Scientist: How does a small protein hold on to a surface that mixes exposed strand backbone, hydrophobic patches and charged side chains? That is the problem at this site on bacterial ammonia monooxygenase, and the candidate is an 81-residue minibinder.

The target sequence, possibly a single domain, is: MTKIKLVSGTRGIYSFFCPGCGKYHTINTKDEGYKQPIWGFNGDVDKPTFTPSLAVLSVTNIANEYREMRCHSFIRDGKIQYLSDCDHALAGQTIDMIDE

The binder starts as: MREVRVRSYATDDVSVFLYTFGDDEAWVTVSPRPDPDDPGPPFQYEADVRRDEDGTLTVAMRAVSDNVRRALESLGLRVLD

Co-folded model of the target and the binder:
């Protein structure tokens, strides 16, 4: 089953659902002309591997209070391996990616 | 089929992407330009976008540089800091 989805209009930006954060993340795999970070990608949308790790620093504003959350993971062979420095309940766990 | 749509704006230092998924979900990412001499591990910032009562799309991001603020505003976002 497909685990990641190409963002419409891009050549290499993929989206996937992150159960640790409860929201989608995106990851870029090609030079889109914007001088942004580029992850290596094995080309397999059913069992994706991205290199190196993905670090996402999320900011939310709830009731005028900023909250920062780190989500740091390896995505390998269709699994998310959360590192221990994640700010969510799945830190240190490895899970199968959610089907798209 | 539901799809994520994107609008983008780039400066010399950053790329900013506004993603929408249906009518209800929107978020931004801010992708700093890697230092070509010492790029370090890649990372990105994400922030949720909300629609205010007047219909304006608003993002809250801490410590936003002028460059990033201009990029977000060019995509039509109001920036709360």
């Amino acid at each position: 089953m497909t685990k990641i989805k190409l963002v419409s209009g891009t050549r290499g930006i993929y989206s996937f659902f992150c159960p640790g954060c409860g929201k989608y993340h995106t990851i870029n795999t090609k030079d889109e002309g914007y001088k942004q970070p580029i992850w290596g990608f094995n080309g397999d949308v059913d069992k994706p591997t991205f290199t190196p790790s993905l670090a996402v620093l999320s900011v939310t504003n709830i009731a005028n209070e900023y909250r920062e959350m780190r989500c740091h993971s390896f995505i390998r062979d269709g699994k998310i391996q959360y590192l221990s420095d994640c700010d969510h309940a799945l830190a240190g766990q490895t899970i199968d990616m959610i089907d798209e | 089929m539901r799809e994520v749509r994107v609008r983008s704006y780039a400066t010399d230092d950053v790329s900013v992407f506004l993603y929408t998924f249906g009518d209800d979900e929107a978020w931004v990412t801010v992708s700093p330009r890697p230092d070509p001499d010492d790029p370090g591990p890649p990372f990105q910032y994400e922030a949720d976008v909300r629609r205010d009562e007047d219909g304006t799309l608003t993002v809250a991001m801490r410590a936003v540089s002028d460059n990033v603020r201009r990029a977000l505003e060019s995509l039509g976002l109001r920036v709360l800091d």

Colleague: Every structure here is computed, and every change in binding is a model's prediction rather than a measurement. Each step is compared with the parent sequence, meaning the best design so far. Replacements are always in the binder, and I say when a residue is the target's.

Scientist: Loop residue F43 rests on target A55, and strand residue A60 on target N61. What do F43Y and A60E do together?

Colleague: They are predicted to be neutral, so neither is kept. Y43 reaches target L57 as well as A55, while E60 only grazes target V59 and N61. The backbone hydrogen bond from binder L80 to target Y66 disappears. The loop seems to tolerate another aromatic ring, though opposing effects could cancel.

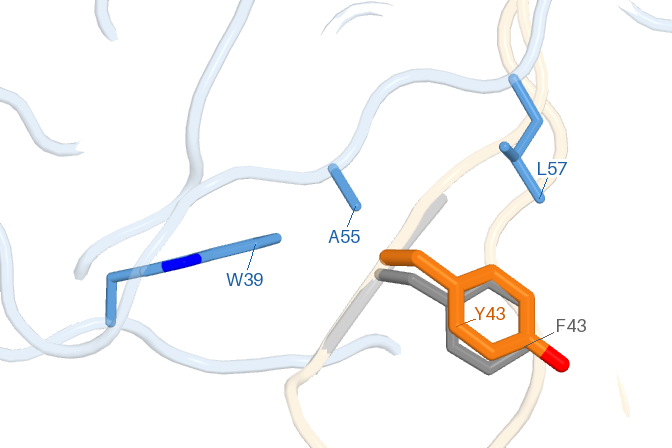
F43Y beside target W39, A55 and L57, with the old side chain gray, the new one orange and target residues blue. Each close-up shows one of several predicted models, with close polar atoms joined by dashes; some don't hold up in repeat predictions, and the text doesn't count them.

Scientist: And F43L, putting an aliphatic side chain where the ring meets target A55?

Colleague: It ranks lower and is dropped. The model cannot place this binder with confidence, so there are no reliable new contacts. Perhaps the broad ring helps seat the loop in this parent sequence.

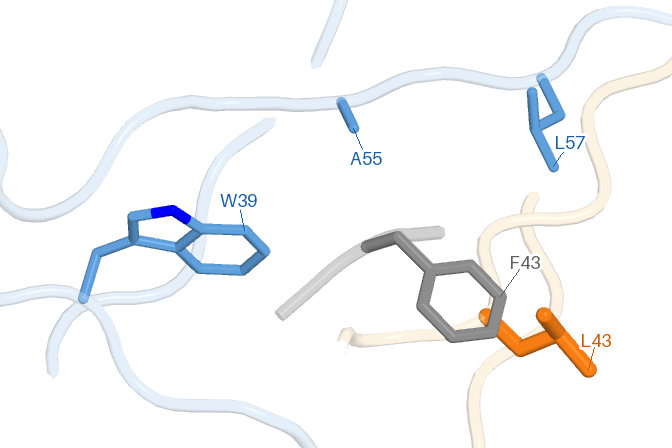
F43L, laid onto the earlier design's pose, with target W39, A55 and L57.

Scientist: What about A60V, enlarging the alanine that touches target N61?

Colleague: The ranking hardly moves, and the parent sequence stays. V60 lies against target Y66 instead, while L80 loses its backbone bond to that tyrosine. It looks like an even trade.

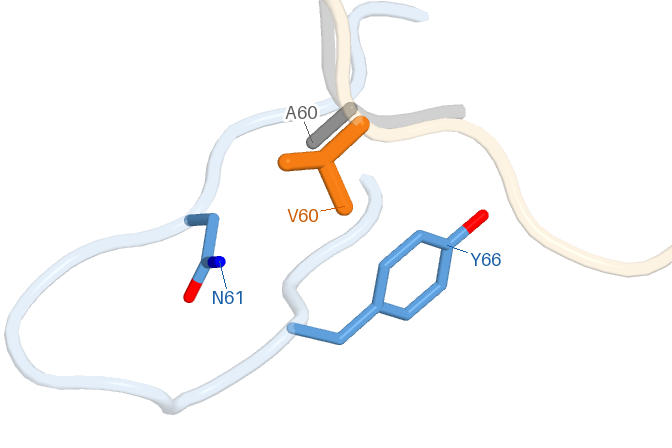
A60V with target N61 and Y66.

Scientist: Suppose F43G removes the side chain facing target A55 altogether?

Colleague: That comes out behind in the prediction, with no dependable placement of the binder. Glycine offers no side chain to bury and makes a loop more flexible, either of which might account for it. F43 remains.

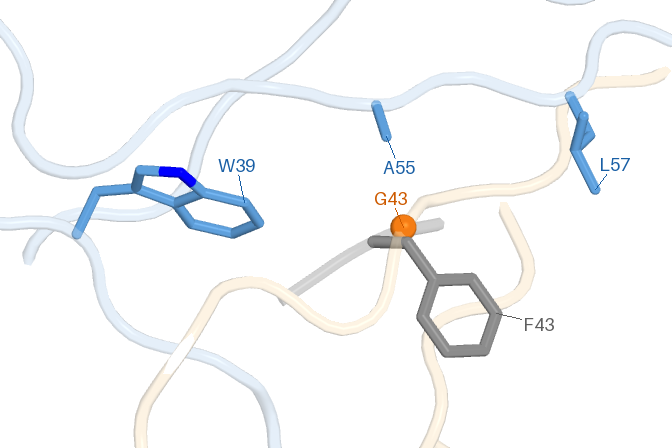
F43G with target W39, A55 and L57.

Scientist: Take F17W with E46N, both on strands. F17 lies against target Y34 and Q36. E46 forms a salt bridge with target K23, hydrogen-bonds to target H25, and touches target H25 and V56.

Colleague: The pair ranks about level and is not adopted. W17 keeps the same partners. N46 retains target V56 and the backbone pairing with target L57 and V59, but lets go of target K23 and H25. The charge at 46 may be dispensable, unless tryptophan is compensating.

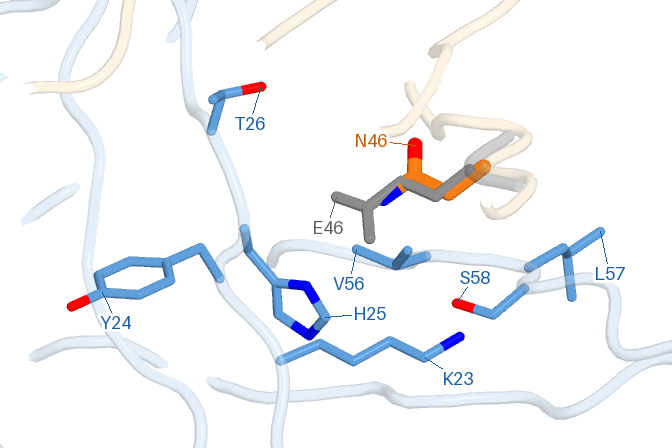
E46N with target K23, H25, V56 and their neighbors.

Scientist: Strand residue S15 hydrogen-bonds to the backbone of target Y34. How does S15F fare?

Colleague: It is a predicted loss, so serine stays. The binder's position becomes too uncertain to read contacts from. Phenylalanine lacks the hydroxyl and may crowd the target's loop, but that is conjecture.

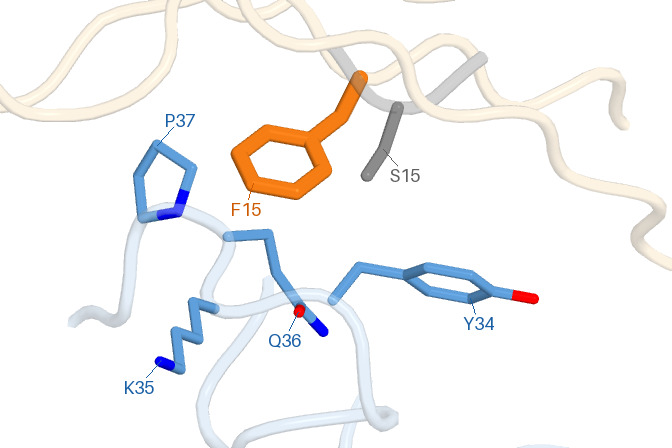
S15F with target Y34, K35, Q36 and P37.

Scientist: F17Y adds a hydroxyl to the ring lying on target Y34 and Q36. What follows?

Colleague: No clear predicted change, and it is not kept. Y17 holds both partners, reaches target I13 and hydrogen-bonds to target Q36, while L80 again loses its bond to target Y66. Added local contacts need not improve the whole interface.

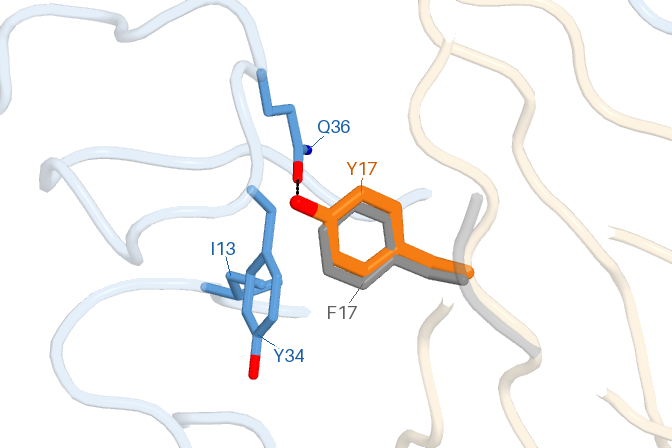
F17Y with target I13, Y34 and Q36.

Scientist: Now combine F17R, at that same ring, with A60V, beside target N61.

Colleague: The modelled interface improves, and both enter the parent sequence. R17 leans on target I13 and hydrogen-bonds to target Q36, and V60 touches target N61 and Y66. F21 loses contact with target Y24, and L80 its bond to target Y66. Since A60V alone is neutral, arginine probably matters, by itself or with the valine. Its long stem and polar tip may suit this mixed patch.

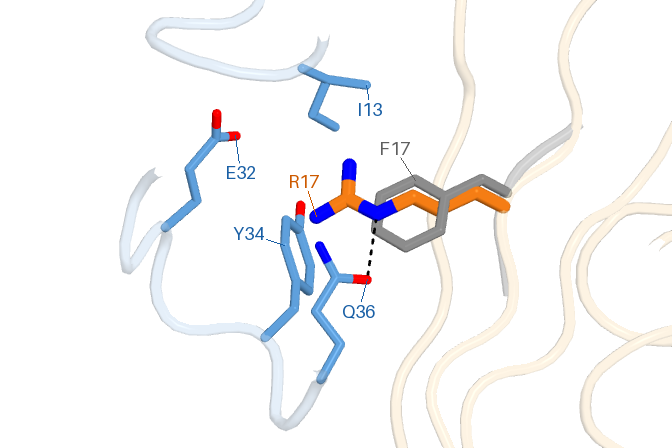
F17R with target I13, E32, Y34 and Q36.

Scientist: E46Q keeps the length but removes the charge of the glutamate that engages target K23, H25 and V56. What happens?

Colleague: It ranks higher and is carried forward. Q46 gives up the salt bridge but hydrogen-bonds to the backbone of target Y24, keeping its bond to target H25 and the strand pairing. Binder F21 and E25 also settle against target Y24. An amide can donate a hydrogen bond to a backbone carbonyl, which a carboxylate cannot, and that is the likely advantage.

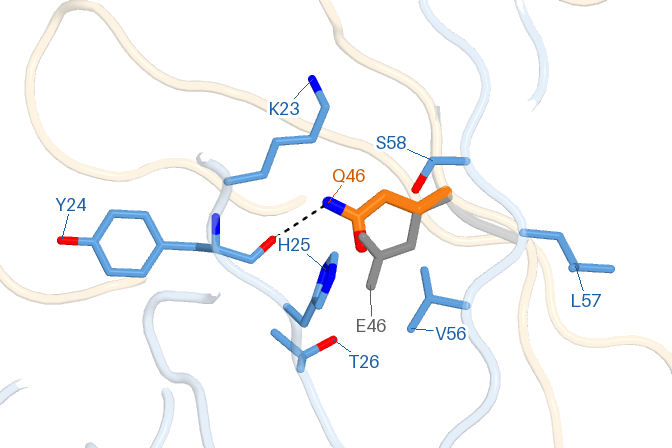
E46Q with target K23, Y24, H25, V56 and their neighbors.

Scientist: In the N-terminal loop, E3 touches and hydrogen-bonds to target S8. What does E3I do?

Colleague: It is neutral in the prediction, and E3 stays. Isoleucine loses the hydrogen bond and only brushes target S8, which suggests that bond contributes little.

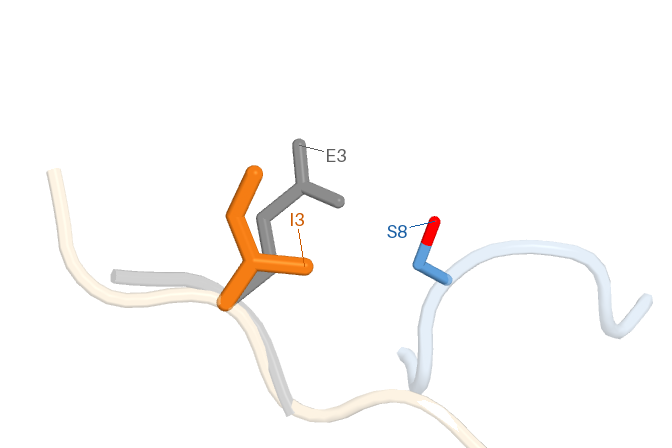
E3I with target S8.

Scientist: Consider S31D, P42I and Q46Y together. Strand residue S31 scarcely reaches target Q36 and P37, loop residue P42 sits on target P37, W39 and P52, and Q46 bonds to target Y24 and H25.

Colleague: That is a large predicted loss, and all are discarded. Yet D31 meets target P37, I42 adds backbone bonds to target S53 and A55, and Y46 bonds to target T26 while touching target H25, V56 and S58. Losing glutamine's hydrogen bonds or proline's rigidity could be costly, but this step cannot assign the blame.

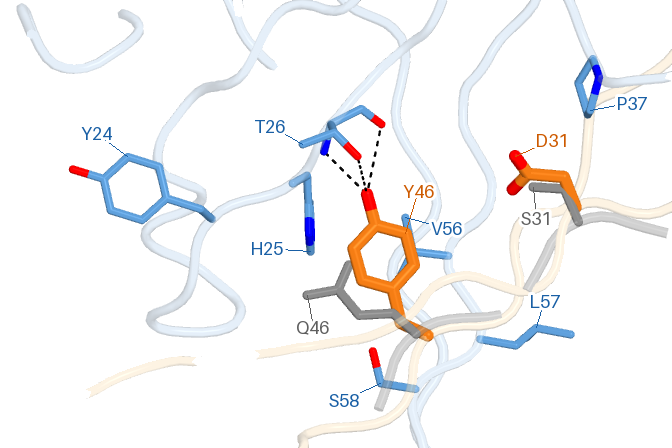
Q46Y and S31D with target residues including Y24, H25, T26 and P37.

Scientist: What of A10G, Q44R and R62G? On the strands, A10 touches target Y34, and Q44 bonds to the backbone of target T26 while pairing with target A55 and L57. Loop residue R62 lies on target Y66 and makes a backbone bond to it.

Colleague: The modelled interface deteriorates, so the parent sequence stands. R44 keeps those bonds and gains another to target T26, but the glycines nearly lose touch with target Y34 and Y66. Lost packing and a looser backbone are plausible causes, though the arginine may contribute.

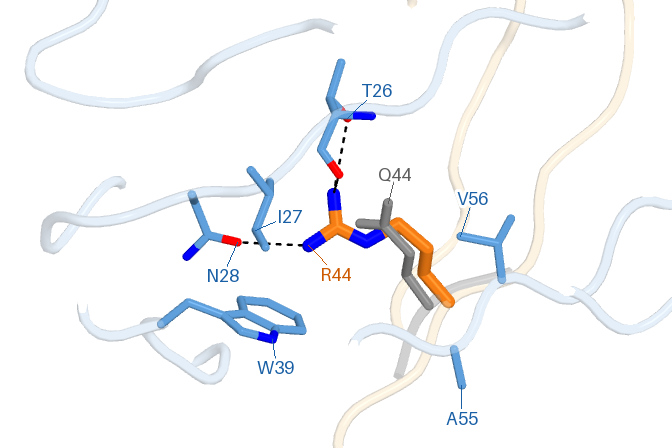
Q44R with target T26, I27, N28, W39, A55 and V56.

Scientist: D48, further along the pairing strand, forms a salt bridge with target K23. How does D48A compare?

Colleague: It comes out far behind in the prediction and is rejected. Alanine loses the bridge and merely skims target V59. With position 46 now uncharged, D48 is probably the lysine's only acidic partner, which may explain the size of the loss.

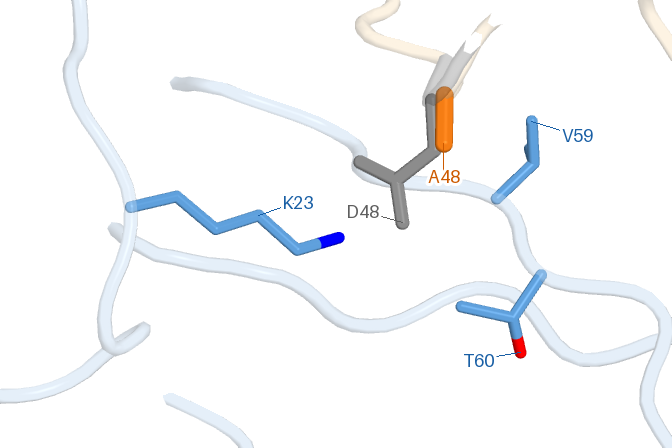
D48A with target K23, V59 and T60.

Scientist: Then there is S31T with Y45R and N67D. S31 grazes target Q36 and P37, Y45 on the pairing strand rests on target L57, and helix residue N67 has no lasting target contact.

Colleague: This step gives a predicted gain, and all three join the parent sequence. R45 forms a salt bridge with target E68 and a hydrogen bond to target Y66. T31 fits against target P37, while D67 still has no steady partner. The new charge pair is an appealing explanation, but no variant isolates it.

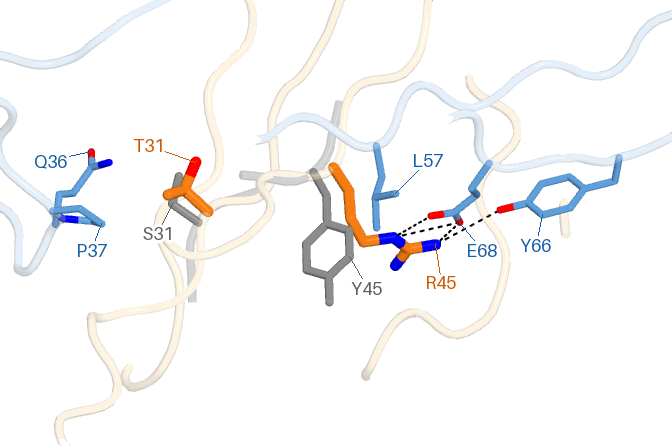
Y45R and S31T with target Q36, P37, L57, Y66 and E68.

Scientist: On the first strand, V4 touches target V7 and pairs with the backbone of target S8. And V4I?

Colleague: It ranks about the same, so valine stays. Isoleucine makes the same contacts, and its extra carbon apparently finds nothing useful to do.

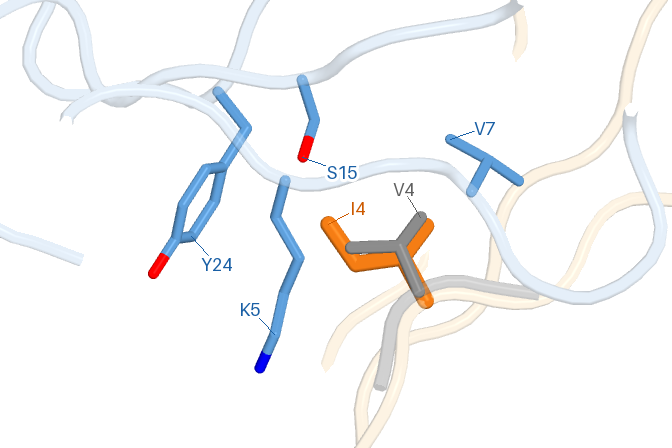
V4I with target K5, V7, S15 and Y24.

Scientist: Its neighbor R5 only brushes target V7 and S8. What about R5L?

Colleague: The prediction is essentially unchanged, and R5 stays. Leucine is just as marginal a contact, so the position seems peripheral. Elsewhere, binder R50 takes over from R45 in hydrogen-bonding to target Y66.

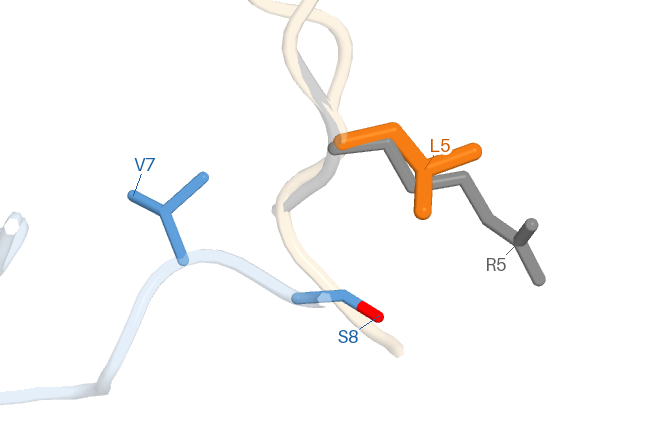
R5L with target V7 and S8.

Scientist: Q46E restores the acid where glutamine bonds to target H25 and the backbone of target Y24. What does it do in this parent sequence?

Colleague: It is predicted to be strongly deleterious, and Q46 is retained. Glutamate keeps target H25 and the strand pairing, but loses the bond to target Y24 without regaining the bridge to target K23. That supports the case for an amide here. The earlier asparagine, which makes no such bond, may be too short.

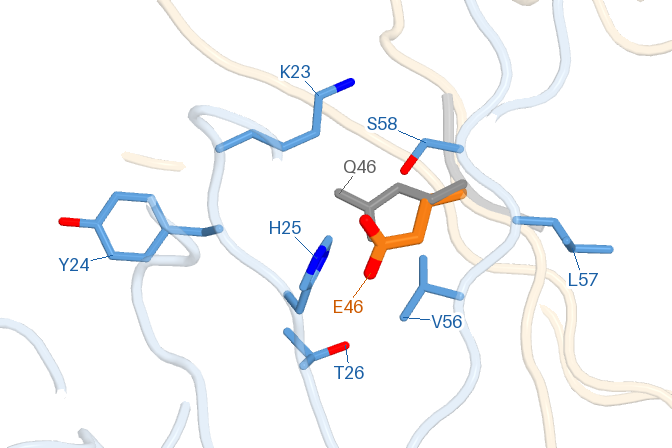
Q46E with target K23, Y24, H25, V56 and their neighbors.

Scientist: Strand residue F21 lies against target Y24. What comes of F21L?

Colleague: It comes out ahead in the prediction and becomes the parent sequence. L21 still touches target Y24, and R45 loses its hydrogen bond to target Y66. Leucine may fit more comfortably, but the contacts do not explain the gain.

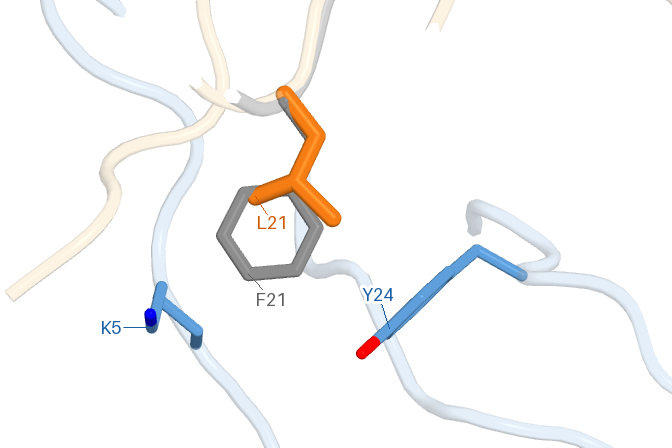
F21L with target K5 and Y24.

Scientist: F43 now contacts target A55, V56, L57 and R70. How does F43L fare in this setting?

Colleague: Here it is predicted to be neutral, and it is not adopted. L43 keeps all but target R70, while P42 regains target W39 and R45 its bond to target Y66. The same replacement ranks lower in the starting design, so the interface may now have enough support elsewhere to tolerate it.

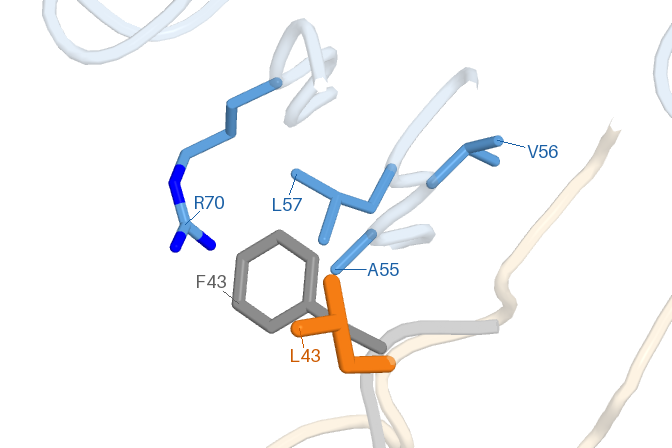
F43L with target A55, V56, L57 and R70.

Scientist: Which design ranks highest overall?

Colleague: The one carrying F17R, F21L, S31T, Y45R, E46Q, A60V and N67D. It ranks far above the start, and its interface is predicted with confidence.

Its sequence is: MREVRVRSYATDDVSVRLYTLGDDEAWVTVTPRPDPDDPGPPFQRQADVRRDEDGTLTVVMRAVSDDVRRALESLGLRVLD

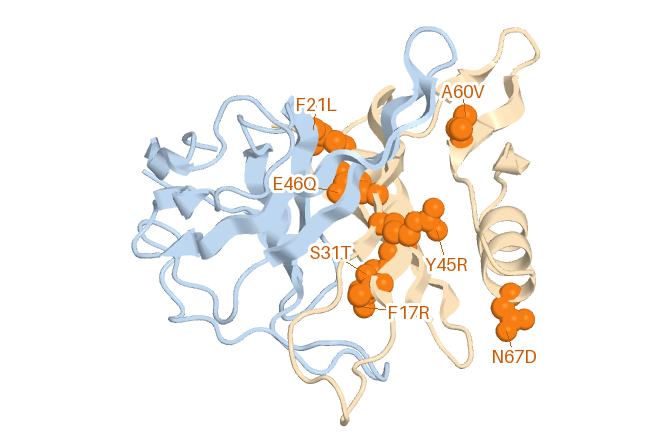
The whole final complex, with the target pale blue, the binder pale orange and side chains that differ from the start as orange spheres.

Scientist: So what does this target want from a binder?

Colleague: The predictions favor a strand whose positions 44 and 46 pair with the backbone of target A55, L57 and V59. The clearest side-chain preferences lie along it: glutamine at 46 for target H25 and the backbone of target Y24, and an acid at 48 for target K23. Nearby, leucine is favored over phenylalanine at 21, against target Y24.

Arginine at 45 facing target E68, arginine at 17 on target I13, threonine at 31 on target P37 and valine at 60 on target Y66 are favored too, though only as parts of combinations. Position 43 suits a large hydrophobic side chain over target A55, and valine at 4 is enough against target V7.

The predictions argue against glutamate at 46 and alanine at 48, and, in the starting design, against phenylalanine at 15 and glycine or leucine at 43. They also warn against judging by added contacts alone, or assuming that a replacement behaves alike in every parent sequence.